# Side-chain edits in a minibinder against a PD(D/E)XK endonuclease domain-containing protein

The target was a PD(D/E)XK endonuclease domain-containing protein from Alphaproteobacteria.

Target sequence: MTMTRNEAEWAAVFLAAGELTRRGYSVSLTLGPNAPLADLVVRAPSGASFIVDVKGKCKPGSWMVKPKQPTPGLFYMLVRLGMSPTGIDRTADRFYIMSQTEALRLTKTNLKHPGLSGFTSAAAAKSLDDWSCLPG

Starting binder sequence: DELSPAELNAMFLDIFADKFYDDVMDKGMPKSAALAAGKDVFSEADLAWVLEEFEKEEAEYNAKHQ

Predicted complex (target, then binder):
Amino acid sequence: MTMTRNEAEWAAVFLAAGELTRRGYSVSLTLGPNAPLADLVVRAPSGASFIVDVKGKCKPGSWMVKPKQPTPGLFYMLVRLGMSPTGIDRTADRFYIMSQTEALRLTKTNLKHPGLSGFTSAAAAKSLDDWSCLPG
Amino acid sequence: DELSPAELNAMFLDIFADKFYDDVMDKGMPKSAALAAGKDVFSEADLAWVLEEFEKEEAEYNAKHQ
């Protein structure tokens, strides 16, 4: 059984919100096709506010990240949803957390097609479970 | 330095496949128009792979939502 891409994107948003909530963050979802700059609006226990864009996928492979203007308080959470030959495997869920600055540093853009931009799963690897990069 | 030309092509092809899916499924773009966006970047074989992968995903989507 395989999750559709749309289901994976929604699942990733809800999982990201849940993980943030369990870690003490106050989370609000943004909804709709014309949502603001990001998927989540988050307040840290310190009182700091920030926003999170969530990317979710089941399949291994590269992460598509569109270049955005430098935006104070923007972070990315990349969620690889755990799958096995028999279905969902939650023990294999992986969360990658990075600042917009780090995401932009990793991003490569195709010269002939600037809309093609992103980075490899290998480039994202050091951001695995890097929750400390978020405001505390 | 970090990625060979082949690795860069593979990375961008993965990204194009995701963009293709979004363009067709989310934005309602015709497959031919969405595929044409990659013709000056990717080989015919690469584009065929993207379409083949999309059709598998589309079939799964349609079967689940019928």

All structures and effects described here are computational predictions, and none has been checked by experiment.

## Helix 1 and the helix 3 contacts

Round 1 made Y21W in binder helix 1, where the tyrosine rested against target R5. Predicted binding was essentially unchanged, and the starting design remained the parent sequence. Tryptophan also lay against R5, suggesting that either ring suited the arginine.

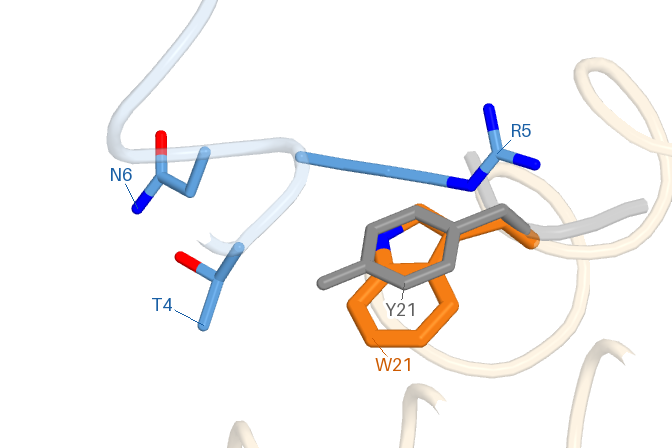
Y21W near target T4, R5 and N6, with the old side chain gray, the new one orange and target residues blue. Only one of the repeated predictions is pictured each time, with dashes for its possible hydrogen bonds; the text goes by what most predictions agree on, which may be fewer bonds.

Round 2 tested F12Y, also in helix 1. The phenylalanine packed against target K108, T109, N110 and L116. The variant was predicted to bind about as tightly as the parent and was not kept. Tyrosine preserved the packing and added hydrogen bonds to the T109 and N110 backbone, perhaps only repaying the cost of taking its hydroxyl out of water.

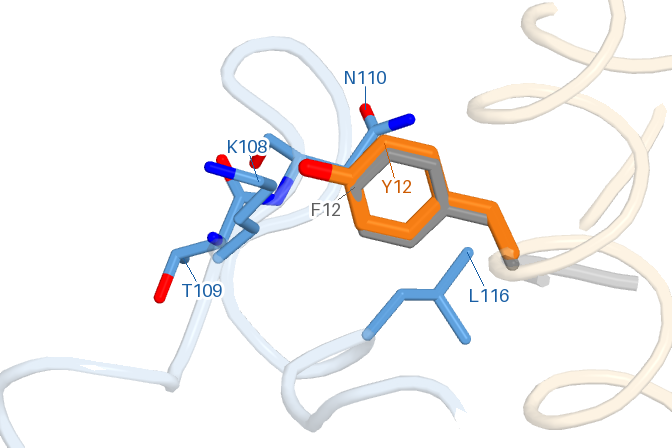
F12Y with target K108, T109, N110 and L116.

In round 3, F12L replaced the same ring with a branched aliphatic group. This design was predicted to bind more weakly and was dropped. Leucine reached target N110 and L116 but lost K108 and T109, so it probably filled the site less completely.

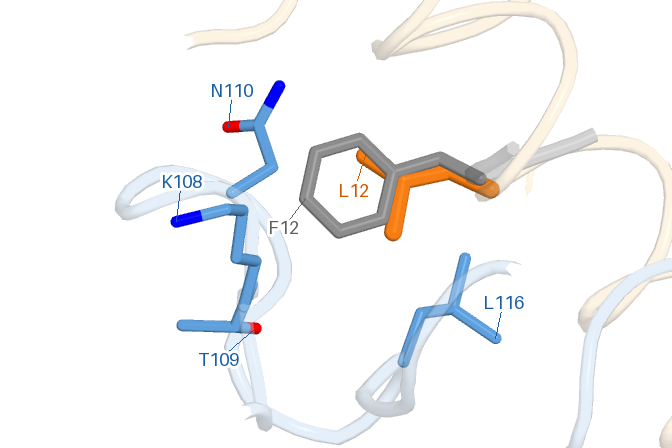
F12L with target K108, T109, N110 and L116.

Round 4 combined D14S/K64H. Binder D14, in helix 1, hydrogen-bonded to the target S62 backbone, and binder K64, in helix 3, formed a salt bridge with target E7. Predicted affinity held level, and the parent stayed. Serine kept the S62 bond, while histidine exchanged the salt bridge for a hydrogen bond to the target T2 backbone. Neither charge appeared essential, although opposing effects could have cancelled.

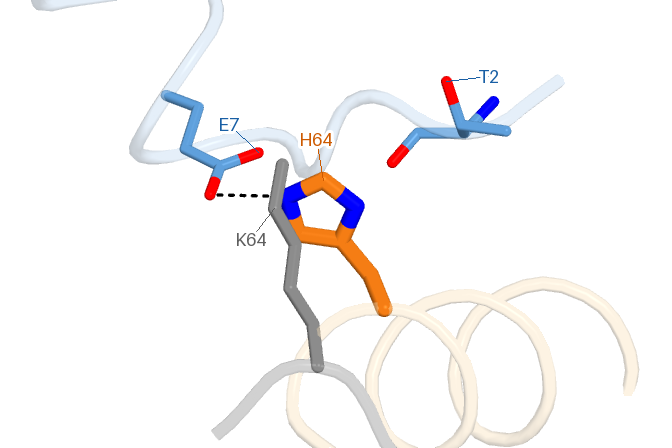
K64H with target T2 and E7.

Round 5 introduced F12K at the ring lying between target K108 and L116. Binding was predicted to be far weaker, and the edit was discarded. No reliable pose emerged. A positive charge was probably costly in a close-packed site beside target K108.

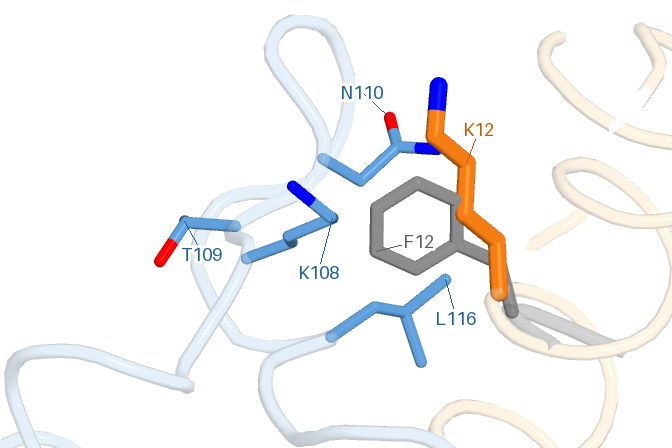
F12K overlaid on the parent pose, with target K108, T109, N110 and L116.

## Helix 2, its adjoining loop and the helix 1 face

Round 6 made A33D in binder helix 2, where alanine had no persistent target contact. The prediction showed no appreciable change in binding, so the parent was retained. Aspartate likewise stayed clear of the target. Elsewhere, target R5 switched its salt bridge from binder E57 to D22.

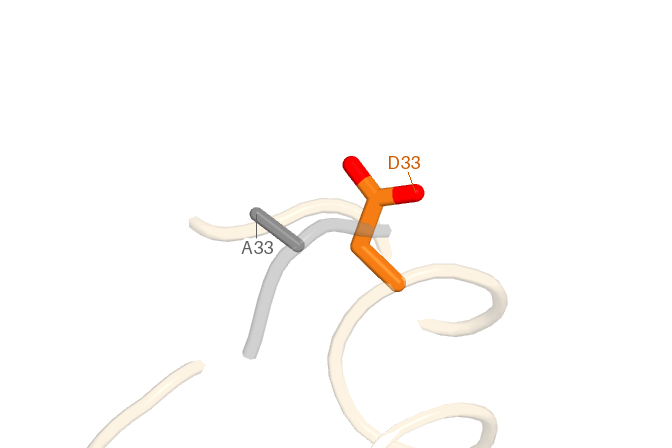
A33D, with no target residue near enough to be drawn.

In round 7, F12R replaced the phenylalanine that contacted target K108–N110 and L116. The variant was predicted to bind much more weakly and was rejected. It could not be placed on the target with confidence, suggesting that arginine, despite its flat end group, carried the same charge penalty as lysine.

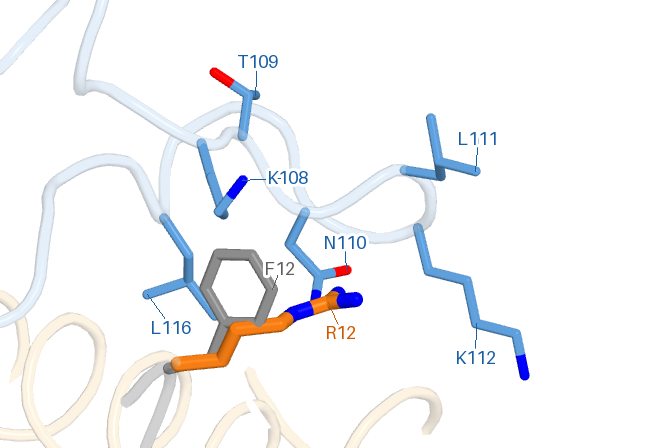
F12R overlaid on the parent pose, with target K108–K112 and L116.

Round 8 paired D14P/D40P. Binder D14 bonded to the target S62 backbone, while D40, in helix 2, only grazed target K112. Far weaker binding was predicted, and the pair was dropped. The bound arrangement was uncertain. Proline lacks the amide hydrogen that helices rely on and may have distorted either helix, but the two edits were not tested apart.

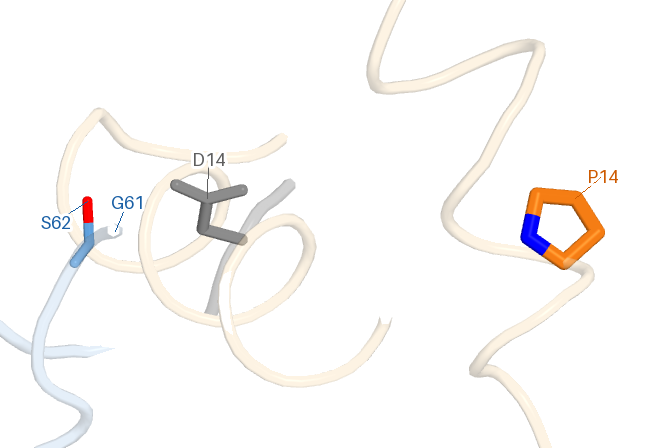
D14P overlaid on the parent pose, with target G61 and S62.

Round 9 tested A37Y in helix 2, where the binder backbone hydrogen-bonded to target H113. Predicted binding matched that of the parent, which remained in place. The bond survived, as was plausible for a main-chain interaction. Nearby binder residues D40 and V41 gained contacts with target K112, and D40 also with H113, without evident benefit.

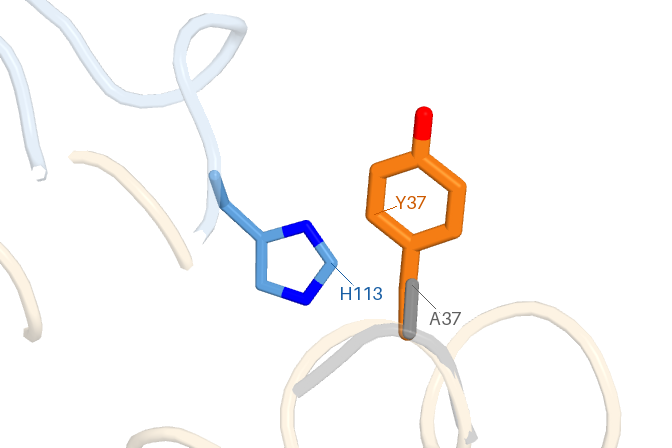
A37Y with target H113.

In round 10, F42M altered a binder loop residue that leaned on target L116. The edit made little difference to predicted affinity and was not adopted. Methionine only brushed L116, but binder V41 now packed against target K112 and H113, which may have compensated.

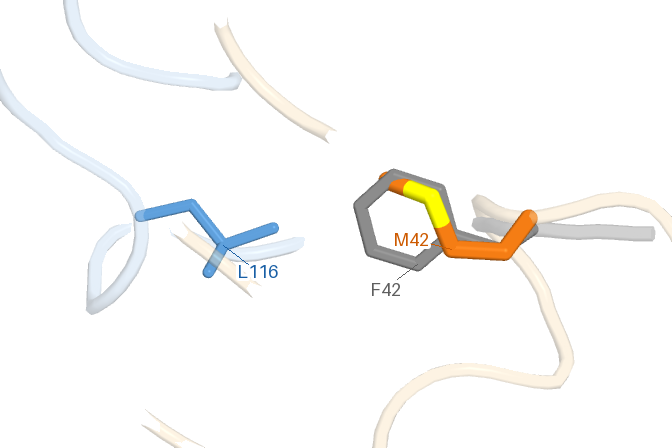
F42M with target L116.

## The N-terminal loop and helix 1

Round 11 combined F12M/D14Q, changing both the ring against target K108–N110 and L116 and the hydrogen bond partner of target S62. The pair was predicted to bind more weakly and was set aside. Methionine reached the same residues as phenylalanine, whereas glutamine lost the S62 bond. That loss, the greater flexibility of methionine, or both could have been responsible.

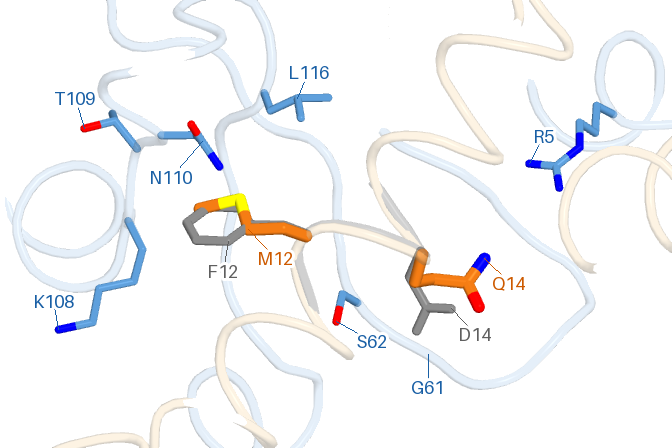
F12M/D14Q with target residues including S62, K108, T109, N110 and L116.

Round 12 made L3N/M11Q. Binder L3, in the N-terminal loop, packed against target K108 and T120, and M11, in helix 1, against K108, F119 and T120. Weaker binding was predicted, so the parent stood. Asparagine scarcely reached K108, and glutamine retained only T120. The polar amides apparently gave up useful nonpolar packing, though their separate shares were unknown.

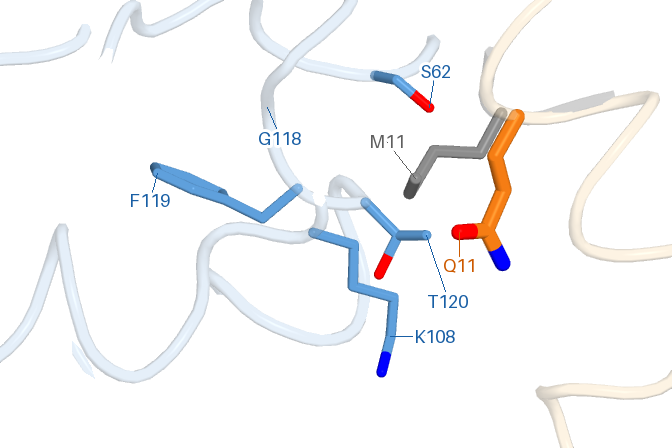
M11Q with target S62, K108, G118, F119 and T120.

Round 13 tested D18V in helix 1, where aspartate formed a salt bridge with target R5 and touched target M64. Predicted binding was about the same, and the edit was not kept. Valine lost the salt bridge but still met M64. Either the charge pair contributed little or a nonpolar neighbor for M64 made up for it.

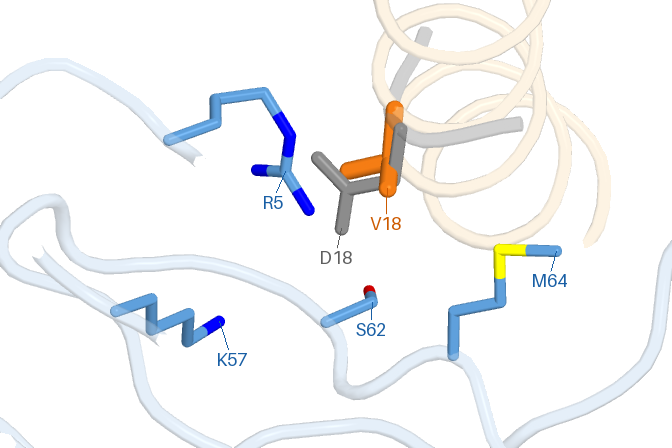
D18V with target R5, K57, S62 and M64.

In round 14, F16M replaced a helix 1 ring that rested on target L116. This variant was predicted to bind more tightly and became the parent sequence. Methionine kept the L116 contact, and binder K19 now packed against target H113, G115 and L116. The slimmer, more flexible side chain may have let this target loop settle closer to the helix.

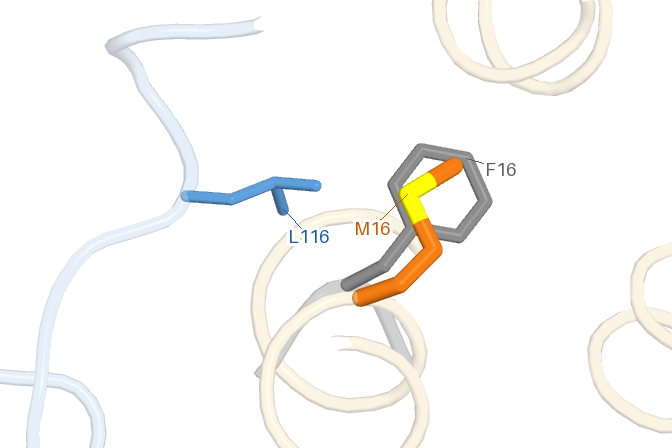
F16M with target L116.

## Contacts along the three helices

Round 15 added D40K to the new parent, reversing the charge of a helix 2 residue at the fringe of target K112. No real shift in binding was predicted, and the edit was left out. Lysine was equally peripheral, which probably explained why its charge mattered so little.

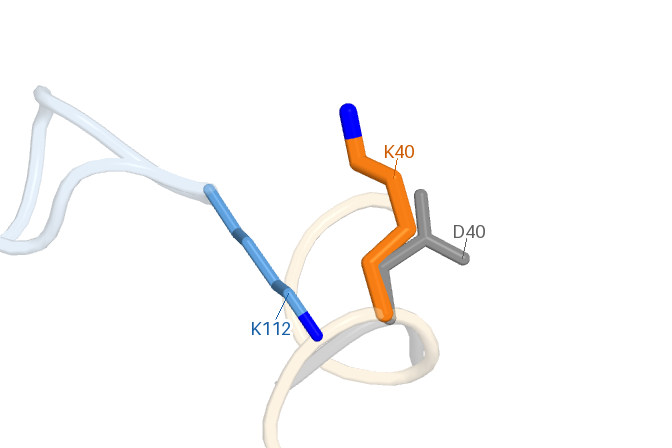
D40K with target K112.

Round 16 paired F12N/A37S. Binder F12 still packed against target K108–N110 and L116, and A37 now lay against target H113. The design was predicted to bind far more weakly and was abandoned. Modelling gave no dependable pose. A small polar residue at position 12 was a plausible cause given the earlier rounds, but a contribution from A37S could not be excluded.

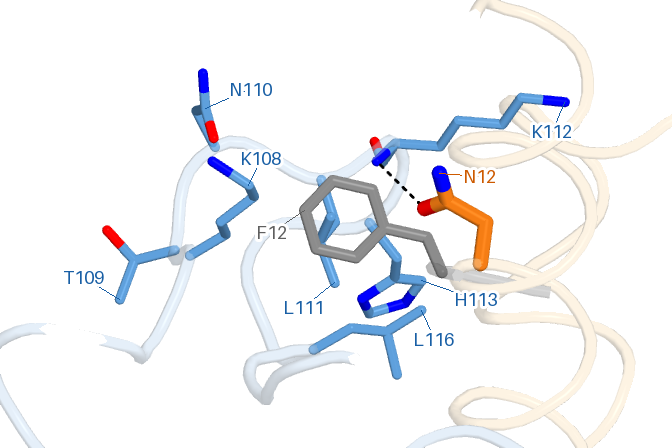
F12N overlaid on the parent pose, with target K108–H113 and L116.

Round 17 combined D14E/E60L. Binder D14 touched target S62 and bonded to its backbone, and E60, in helix 3, hydrogen-bonded to target T2. Tighter binding was predicted, and both edits were carried forward. Glutamate kept the backbone bond and added one to the S62 side chain, while leucine traded the T2 bond for packing against target T4. Longer reach at position 14 and nonpolar contact at position 60 may each have helped, but neither edit was isolated.

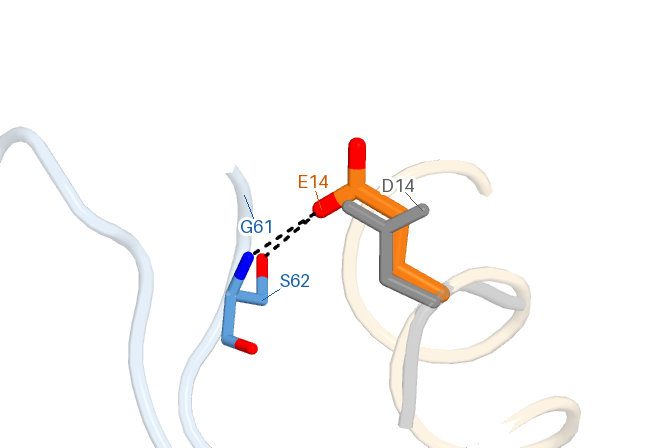
D14E with target G61 and S62.

## The resulting complex

The best design carried D14E/F16M/E60L. It had a confidently modelled interface and was predicted to bind far more tightly than the starting design.

Final binder sequence: DELSPAELNAMFLEIMADKFYDDVMDKGMPKSAALAAGKDVFSEADLAWVLEEFEKEEALYNAKHQ

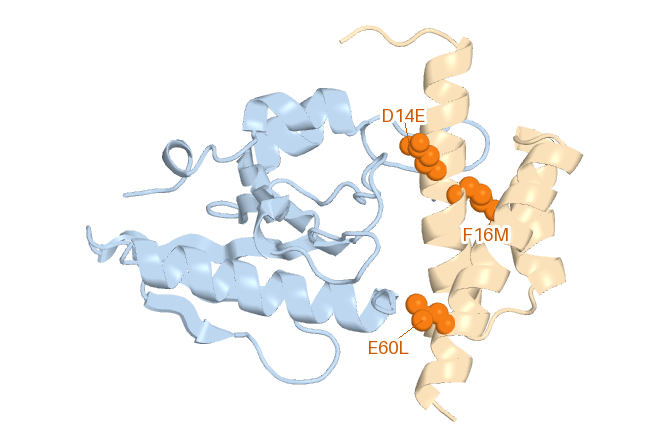
The whole final complex, with the target pale blue, the binder pale orange and the side chains that differ from the start as orange spheres.

## What the predictions favor at this target

The predictions favor a largely nonpolar helix 1 face against the target loop spanning K108–T120. Binder position 12 suited an aromatic ring, either phenylalanine or tyrosine. L3 and M11 supplied nonpolar packing near target T120, and methionine was preferred to phenylalanine at position 16, beside target L116. Binder I15 packed between target S62, M64, L116 and G118, but was never varied.

Around this core, the predictions favor a side chain at binder position 14 that can hydrogen-bond to target S62, with glutamate doing best when accompanied by leucine at position 60 against target T4. Binder E53 and E57 paired with target K59, and E57 also with R5, although their importance was untested. Positions 18, 21, 33, 37, 40 and 42 each tolerated a single substitution without predicted gain.

The changes to avoid, by these predictions, are a positive charge or leucine at binder position 12, polar amides at both 3 and 11, and prolines at both 14 and 40. The pairs F12M/D14Q and F12N/A37S were also disfavored.